The target is the TRAM domain of RimO, the ribosomal protein uS12 methylthiotransferase of Leptospira biflexa serovar Patoc.

Target sequence: QNRIGKIYPCVVDEVLDDGAIVRRLQDAPEIDEVVYVETKDLKLGQFGKVRVDSFYELDMSGTWVD

Starting antibody Fv, numbered sequentially along each chain: VH: QVQLQESGPGLVKPSETLSLTCTVSGGSIGQLGYRWGWIRQPPGKGLEWIGSISASESTKYNPSLKSRVTISVDTSKNQFSLKMNSMTAADTAVYYCARLFVVIAKGDGYRVTEAMDYWGQGTLVTVSS VL: QSALTQPPSVSGAPGQRVAISCTGSSANIGGGYSVHWYQQLPRTAPKLLIYGANRRFSGVPDRFSGSQSGTSASLVITGLQPEDEADYFCQSYDKSLKANVFGTGTKVTVL

Here is the predicted structure of the unmutated complex.
Amino acid sequence: QNRIGKIYPCVVDEVLDDGAIVRRLQDAPEIDEVVYVETKDLKLGQFGKVRVDSFYELDMSGTWVD
Amino acid sequence: QVQLQESGPGLVKPSETLSLTCTVSGGSIGQLGYRWGWIRQPPGKGLEWIGSISASESTKYNPSLKSRVTISVDTSKNQFSLKMNSMTAADTAVYYCARLFVVIAKGDGYRVTEAMDYWGQGTLVTVSS
Amino acid sequence: QSALTQPPSVSGAPGQRVAISCTGSSANIGGGYSVHWYQQLPRTAPKLLIYGANRRFSGVPDRFSGSQSGTSASLVITGLQPEDEADYFCQSYDKSLKANVFGTGTKVTVL
Repeated sequence: QNRIGKIYPCVVDEVLDDGAIVRRLQDAPEIDEVVYVETKDLKLGQFGKVRVDSFYELDMSGTWVD
Repeated sequence: QVQLQESGPGLVKPSETLSLTCTVSGGSIGQLGYRWGWIRQPPGKGLEWIGSISASESTKYNPSLKSRVTISVDTSKNQFSLKMNSMTAADTAVYYCARLFVVIAKGDGYRVTEAMDYWGQGTLVTVSS
Repeated sequence: QSALTQPPSVSGAPGQRVAISCTGSSANIGGGYSVHWYQQLPRTAPKLLIYGANRRFSGVPDRFSGSQSGTSASLVITGLQPEDEADYFCQSYDKSLKANVFGTGTKVTVL
């Protein structure tokens, strides 16, 4: 919906081989909506910002923004 | 609606370099969140993923082919390309370009895969003297 | 030695049910990586049917359904139609190969 291009404060929820799963901080009641980012060297629990790049049904990918 | 079209020579001599271009229409390759990939299919056989690239020029390659493959993107032309060096008869195949999107699965942890929602029609590349 | 193995062929009469298996390992399906399915009609490009194990792509009839469990996945076609005669490929990610991998393919024949 209108999330594409917007930047949200977030926290790294899981580190994967080629990226990470982040969760937007203000989405606690809707925590099932995570964002995949391809940023290397993120650490579990790290705070930052994510720009949502695509939204395919319930699955979002984005870009980590410092 | 997004459409993809492969272009390039259909015949390549052994040891030479294959060069293919995929032109995207009905959408922008510069749109973040998707990857743009190449897949090949030898005649009468299965599919092999070659690699992909994002608008930010991040590449991923099948490790079995990585030493011979370069994928590049030109967002101003709305195109991405494949170069594959040292072609042999085993490389004879239909080559497809496709758009990739992220699929997230939740189990004990998260797992990410990519699916390919739009494909080009494919172009046959024959490696022959 | 394909990472994902499918039966070479299955067949059914119009209106019947056919199922296509996709057998992987702990490096792919068994590791929690989703399976996607593609239909390839003769001399055409593959088309996405099912993604994320069980989600139908836009425009795909509800007679197509998917599931995955353990190290395997399944595509089921109910109410088999003549136009369903095609090759079907599963696809996932393999962590050990570090690559997107496709299944060996299954030819569906409508009798």

All structures and binding effects here are computed, not measured, and may be mistaken.

Q: Heavy-chain Val103 grazes target Asp59. Would Val103 to Lys strengthen the grip?

A: No, predicted binding stays roughly where it was. The lysine forms a salt bridge with Asp59, but light-chain Arg55 switches from that residue to target Glu57, perhaps offsetting the gain. The starting antibody remains the working design.

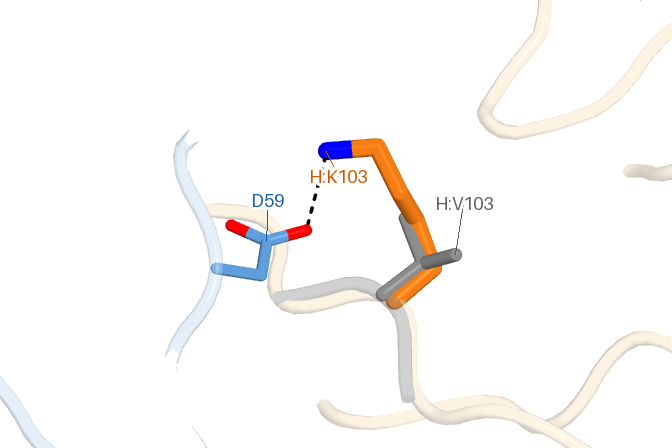
Heavy-chain Val103 to Lys beside target Asp59, with the old side chain gray, the new one orange and the target blue. These views use one predicted model apiece and draw its polar contacts as dashes; the text goes by what most predictions agree on, which may be fewer bonds.

Q: Heavy-chain Ala105 has no stable contact, and heavy-chain Asp117 hydrogen-bonds to target Tyr56. Ala105 to Ser with Asp117 to Phe: good idea or bad?

A: Good idea, predicted affinity rises, and both edits are kept. Ser105 finds no partner, while Phe117 rests against Tyr56. Contact between the rings is the likely benefit, though this variant cannot separate the edits.

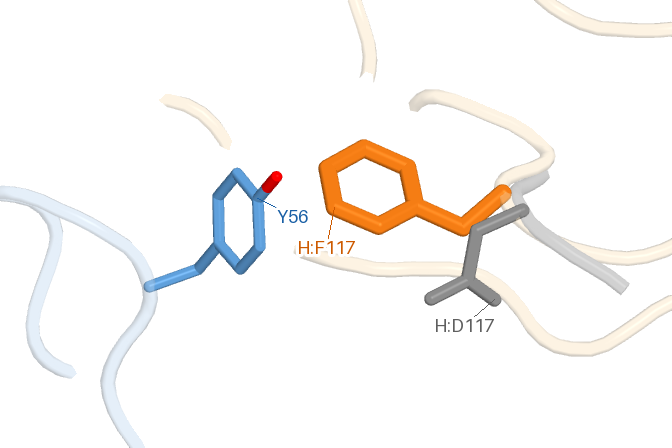
Heavy-chain Asp117 to Phe beside target Tyr56.

Q: Light-chain Phe57 also lies against target Tyr56. Does Phe57 to Trp improve binding?

A: No, it is predicted to bind worse. Tryptophan keeps the contact, so the cause is unclear, though its larger ring may fit less comfortably.

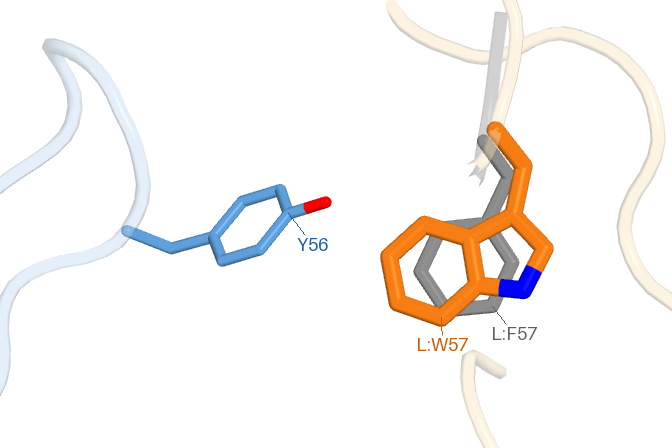
Light-chain Phe57 to Trp beside target Tyr56.

Q: Heavy-chain Phe101 nestles against target Ser54, Phe55, Tyr56 and Asp59, while light-chain Tyr33 has no lasting contact. Would Phe101 to Thr with Tyr33 to Arg tighten the grip?

A: No, the modelled grip weakens. Thr101 only brushes Tyr56, Arg33 hardly reaches target Asp17, and heavy-chain Ile104 loses its backbone hydrogen bond to Asp59. Threonine is probably too small to replace the ring, although either edit could contribute.

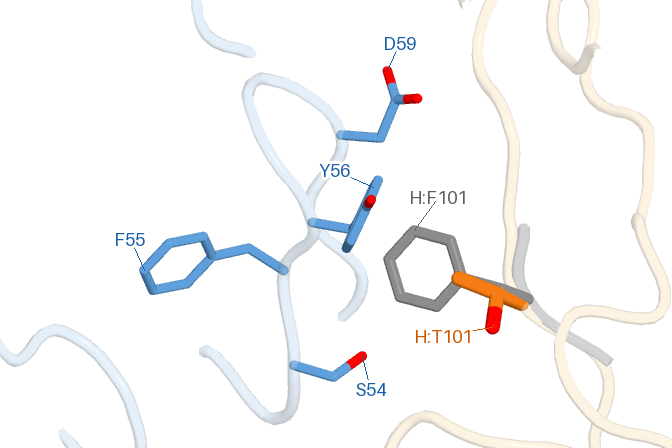
Heavy-chain Phe101 to Thr with target Ser54, Phe55, Tyr56 and Asp59.

Q: Heavy-chain Gly109 skims target Glu14. Heavy-chain Tyr110 covers target Glu14, Ile21 and Val34, hydrogen-bonding to target Arg23 and Asp32 and, through a backbone bond, Glu14. Gly109 to His with Tyr110 to Arg: good idea or bad?

A: Bad idea; predicted binding drops. His109 adds little contact. Arg110 forms a salt bridge with Asp32 but sits near the positive Arg23, where repulsion may outweigh the gain.

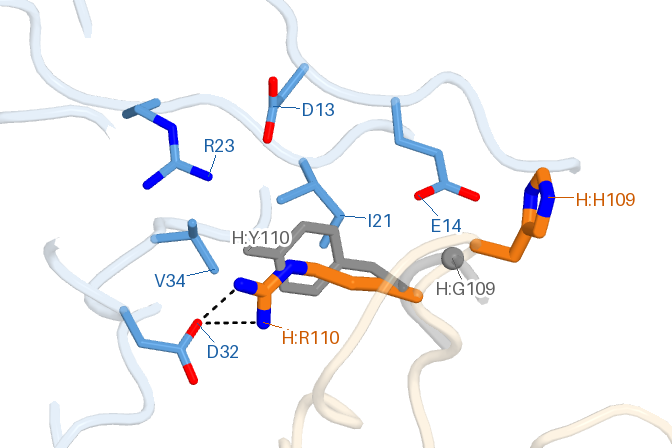
Heavy-chain Gly109 to His and Tyr110 to Arg with target Glu14, Ile21, Arg23, Asp32 and Val34.

Q: Heavy-chain Gln31 brushes target Asp53, and light-chain Ser58 brushes target Tyr56. Does Gln31 to Lys with Ser58 to Leu improve binding?

A: No, computed binding stays about the same, and neither edit is kept. Lys31 has no regular partner and Leu58 remains at the fringe of Tyr56, so little seems gained or lost.

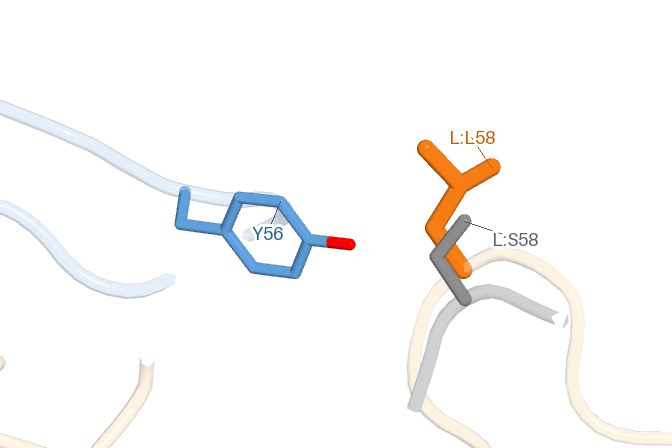
Light-chain Ser58 to Leu near target Tyr56.

Q: Heavy-chain Phe117 rests against target Tyr56. Would Phe117 to Val strengthen the grip?

A: No, the predicted grip weakens. The shorter valine loses touch with Tyr56, suggesting that the phenylalanine's reach matters.

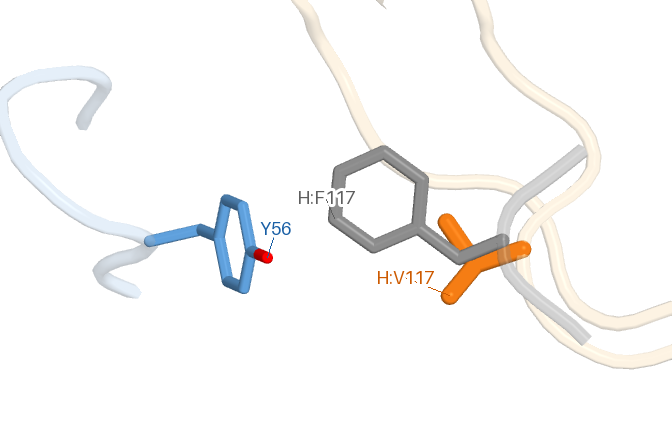
Heavy-chain Phe117 to Val with target Tyr56.

Q: At the same contact with target Tyr56, is heavy-chain Phe117 to Met a good idea or a bad one?

A: A bad one; modelled binding drops. Methionine does reach Tyr56, but heavy-chain Phe101 loses contact with target Phe55 and Asp59. Taken with valine, this suggests that the site prefers an aromatic ring to a merely hydrophobic side chain.

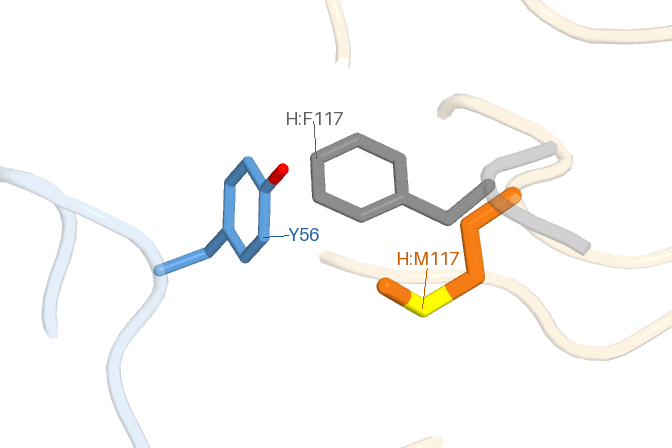
Heavy-chain Phe117 to Met with target Tyr56.

Q: Heavy-chain Ser56 makes no consistent target contact. Does Ser56 to Lys improve binding?

A: Yes, predicted binding goes up, and the edit joins the working design. Lys56 only grazes target Thr63, which hardly explains the gain. Longer-range attraction to this acidic target is one possibility.

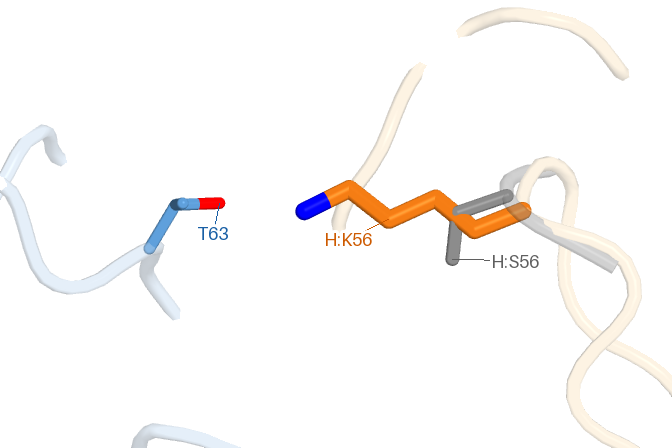
Heavy-chain Ser56 to Lys near target Thr63.

Q: Heavy-chain Tyr34 leans on target Ser54, and heavy-chain Gly109 skims target Glu14. Would Tyr34 to Arg with Gly109 to Ala tighten the grip?

A: No, the computed grip weakens sharply. Ala109 still skims Glu14, but Arg34 loses contact, and heavy-chain Phe101 comes away from target Ser54, Phe55 and Asp59. Tyr34 may brace that patch, though losing the flexible glycine could also hurt.

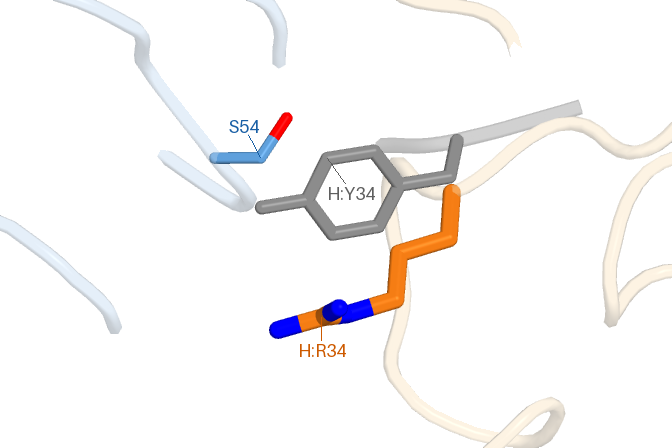
Heavy-chain Tyr34 to Arg with target Ser54.

Q: Heavy-chain Ile104 sits against target Ile21, Val34 and Tyr36 and makes a backbone hydrogen bond to target Asp59. Ile104 to Pro: good idea or bad?

A: Bad idea; expected affinity falls. Proline touches Val34 and Asp59 but gives up Ile21, Tyr36 and the hydrogen bond. Its compact ring and missing backbone NH probably account for this.

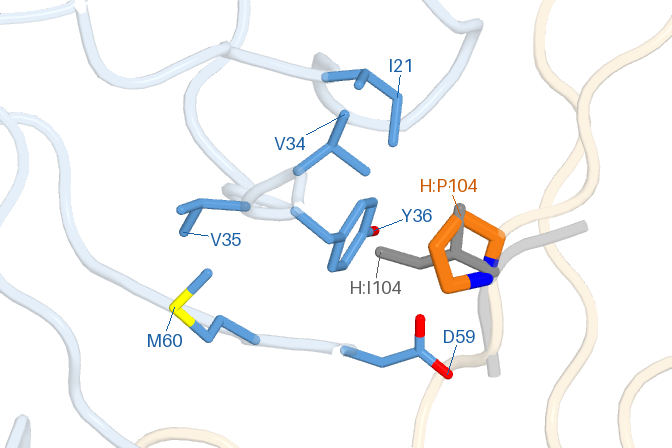
Heavy-chain Ile104 to Pro with target Ile21, Val34, Tyr36 and Asp59.

Q: Heavy-chain Leu32 contacts target Asp53, and heavy-chain Phe101 contacts target Ser54, Phe55, Tyr56 and Asp59. Does Leu32 to Lys with Phe101 to Trp improve binding?

A: No, it is predicted to bind far worse. Trp101 extends to target Met60 and Ser61, while Lys32 keeps Asp53 but approaches the positive target Arg51. Repulsion, crowding or both may outweigh the added contact.

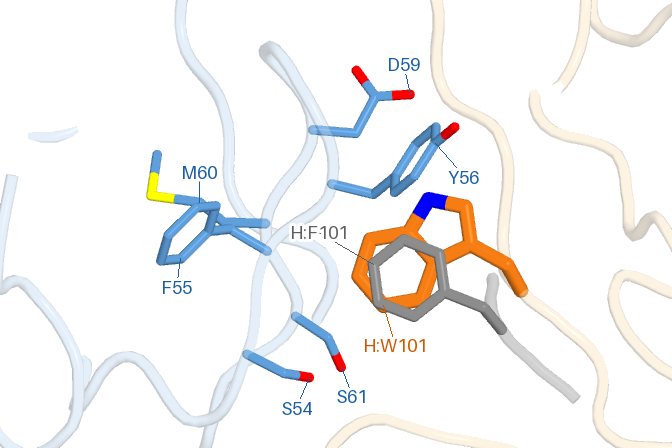
Heavy-chain Phe101 to Trp with target Ser54, Phe55, Tyr56, Asp59, Met60 and Ser61.

Q: Heavy-chain Gly109 grazes target Glu14, and heavy-chain Val112 lies against target Leu16 and Tyr36. Would Gly109 to Lys with Val112 to Asn strengthen the grip?

A: No, the modelled grip is much weaker. Lys109 presses against Glu14, but heavy-chain Tyr110 loses its backbone hydrogen bond there. Asn112 keeps valine's neighbours, placing a polar amide on a hydrophobic surface. Either change could be costly.

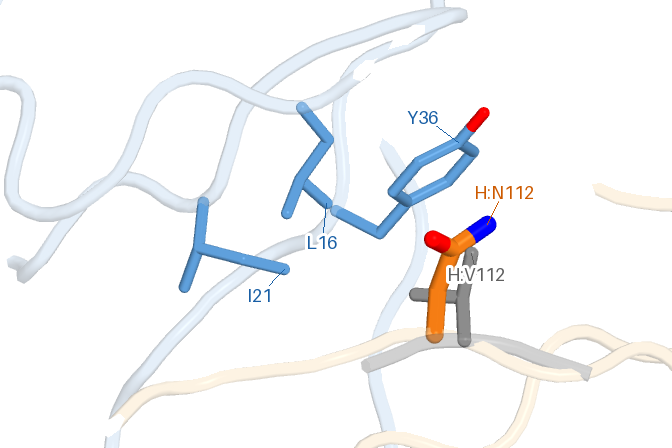
Heavy-chain Val112 to Asn with target Leu16, Ile21 and Tyr36.

Q: Neither heavy-chain Glu114 nor light-chain Lys98 holds a target contact in the working design. Glu114 to Tyr with Lys98 to Asn: good idea or bad?

A: Good idea, predicted affinity rises, and both edits carry forward. Tyr114 lightly touches target Tyr36 and Glu38, Asn98 stays unengaged, and heavy-chain Gln31 and Leu32 take over from heavy-chain Gly33 in hydrogen-bonding to target Ser54. Glu114 lies near Glu38 in the starting model, so relief of repulsion is plausible, but neither edit is tested alone.

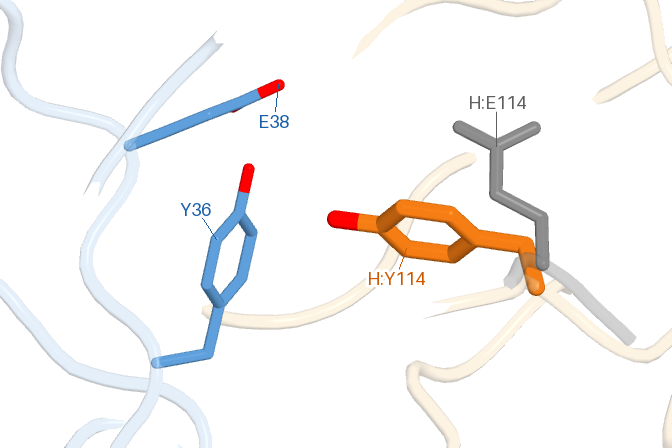
Heavy-chain Glu114 to Tyr near target Tyr36 and Glu38.

Q: Heavy-chain Leu32 touches target Asp53 and has a backbone hydrogen bond to target Ser54, while heavy-chain Phe117 meets target Tyr56. Does Leu32 to Gly with Phe117 to Asp improve binding?

A: No, computed binding is far worse. Gly32 scarcely reaches Asp53, and Asp117 trades ring contact for its original hydrogen bond to Tyr56. Heavy-chain Phe101 also loses target Ser54 and Phe55, so looser packing is the likely cause.

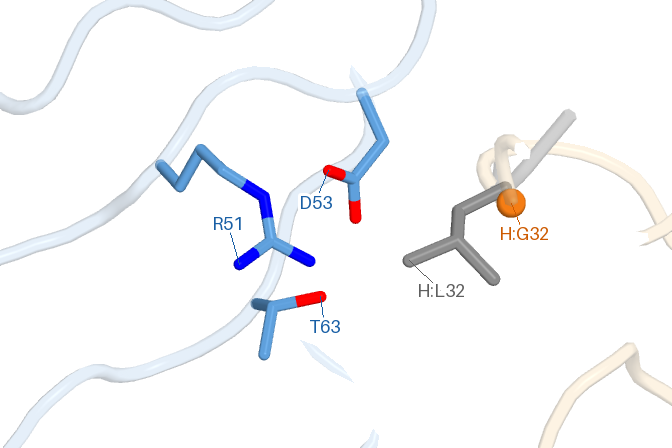
Heavy-chain Leu32 to Gly with target Arg51, Asp53 and Thr63.

Q: Heavy-chain Gln31 hydrogen-bonds to target Ser54, and heavy-chain Val103 brushes target Asp59. Would Gln31 to Ser with Val103 to Lys tighten the grip?

A: No, predicted binding holds steady, and the working design is unchanged. Ser31 loses the hydrogen bond, while Lys103 lies along Asp59 and forms a salt bridge. The effects may cancel, or both may be small.

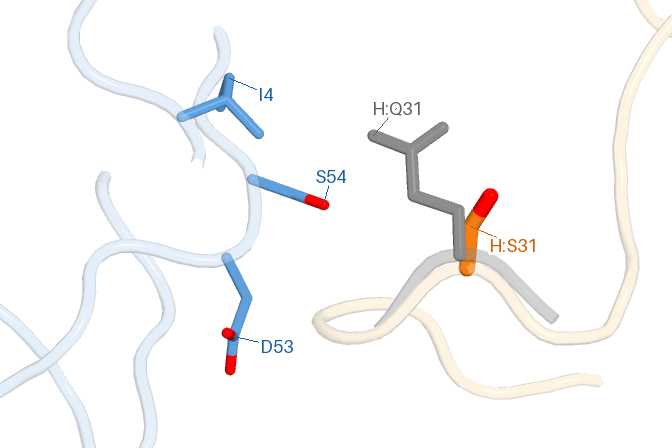
Heavy-chain Gln31 to Ser with target Ile4, Asp53 and Ser54.

Q: Heavy-chain Leu32 engages target Asp53 and Ser54, and heavy-chain Val102 rests on target Tyr36. Leu32 to His with Val102 to Arg: good idea or bad?

A: Bad idea; modelled binding drops steeply. Arg102 keeps Tyr36 and adds a salt bridge to target Glu38 and a hydrogen bond to target Ser61. His32 keeps Asp53, but it and heavy-chain Gln31 and Phe101 all lose Ser54. That disruption may cost more than the new bonds repay.

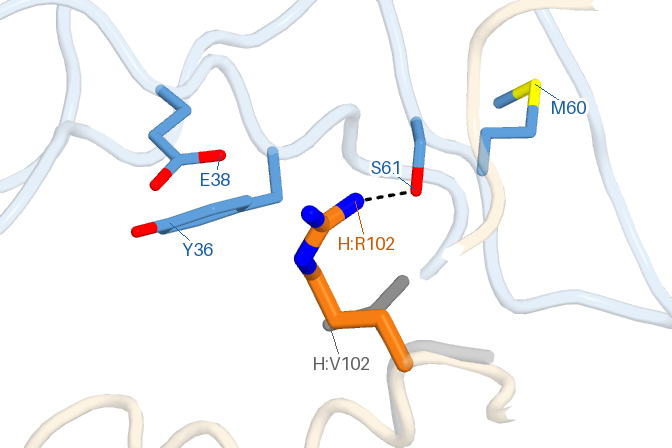
Heavy-chain Val102 to Arg with target Tyr36, Glu38, Met60 and Ser61.

Q: Heavy-chain Tyr34 leans on target Ser54, and light-chain Tyr51 on target Tyr56. Does Tyr34 to Val with Tyr51 to Trp improve binding?

A: No, it is predicted to bind much worse. Trp51 spans target Tyr56 and Glu57, but Val34 hardly reaches Ser54, and heavy-chain Gln31 and Leu32 lose their hydrogen bonds there. This again suggests a supporting role for Tyr34, without ruling out harm from the tryptophan.

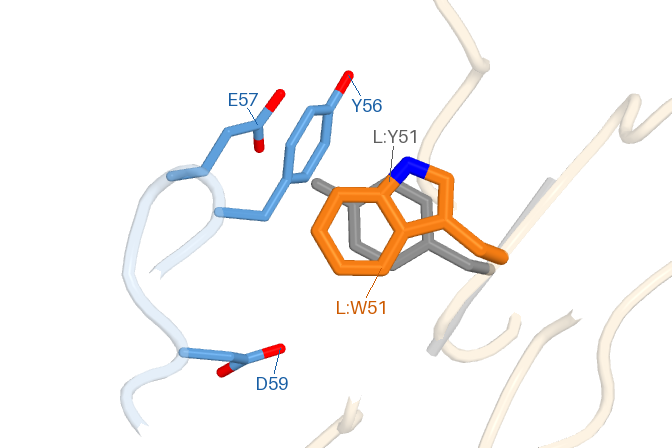
Light-chain Tyr51 to Trp with target Tyr56, Glu57 and Asp59.

The best design overall carries heavy-chain Ser56 to Lys, Ala105 to Ser, Glu114 to Tyr and Asp117 to Phe, plus light-chain Lys98 to Asn. It is predicted to bind far better than the start, with a confidently modelled interface.

Final sequence: VH: QVQLQESGPGLVKPSETLSLTCTVSGGSIGQLGYRWGWIRQPPGKGLEWIGSISAKESTKYNPSLKSRVTISVDTSKNQFSLKMNSMTAADTAVYYCARLFVVISKGDGYRVTYAMFYWGQGTLVTVSS VL: QSALTQPPSVSGAPGQRVAISCTGSSANIGGGYSVHWYQQLPRTAPKLLIYGANRRFSGVPDRFSGSQSGTSASLVITGLQPEDEADYFCQSYDKSLNANVFGTGTKVTVL

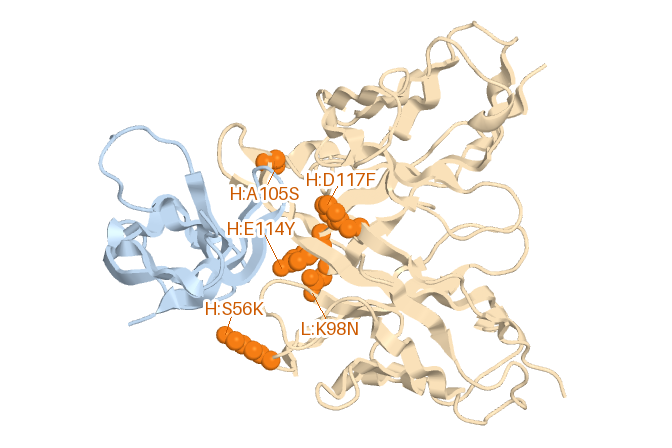
The final complex, with the target pale blue, the binder pale orange and the changed side chains as orange spheres.

The predictions favor aromatic side chains around target Tyr56: heavy-chain Phe101 and Phe117, and light-chain Tyr51 and Phe57. The evidence is clearest for Phe117. They also favor hydrophobic heavy-chain Val102, Ile104, Tyr110 and Val112 over target Leu16, Ile21, Val34 and Tyr36, with heavy-chain Leu32 and Tyr34 beside target Asp53 and Ser54.

Around these patches, the favored design pairs positive side chains with the target's acids: heavy-chain Arg35 and Lys60 with Glu38, heavy-chain Arg111 with Glu14, light-chain Arg55 with Glu57, and light-chain Lys95 with Asp17. Lysine is also favored at heavy-chain position 56, and perhaps an uncharged residue at 114, although an extra salt bridge does not guarantee a predicted gain.

The predictions argue against proline at heavy-chain position 104 and, mostly from paired edits, against shrinking the contact rings, enlarging them to tryptophan, putting polar groups on the hydrophobic patch, or replacing packing residues with positive ones near target Arg23 or Arg51.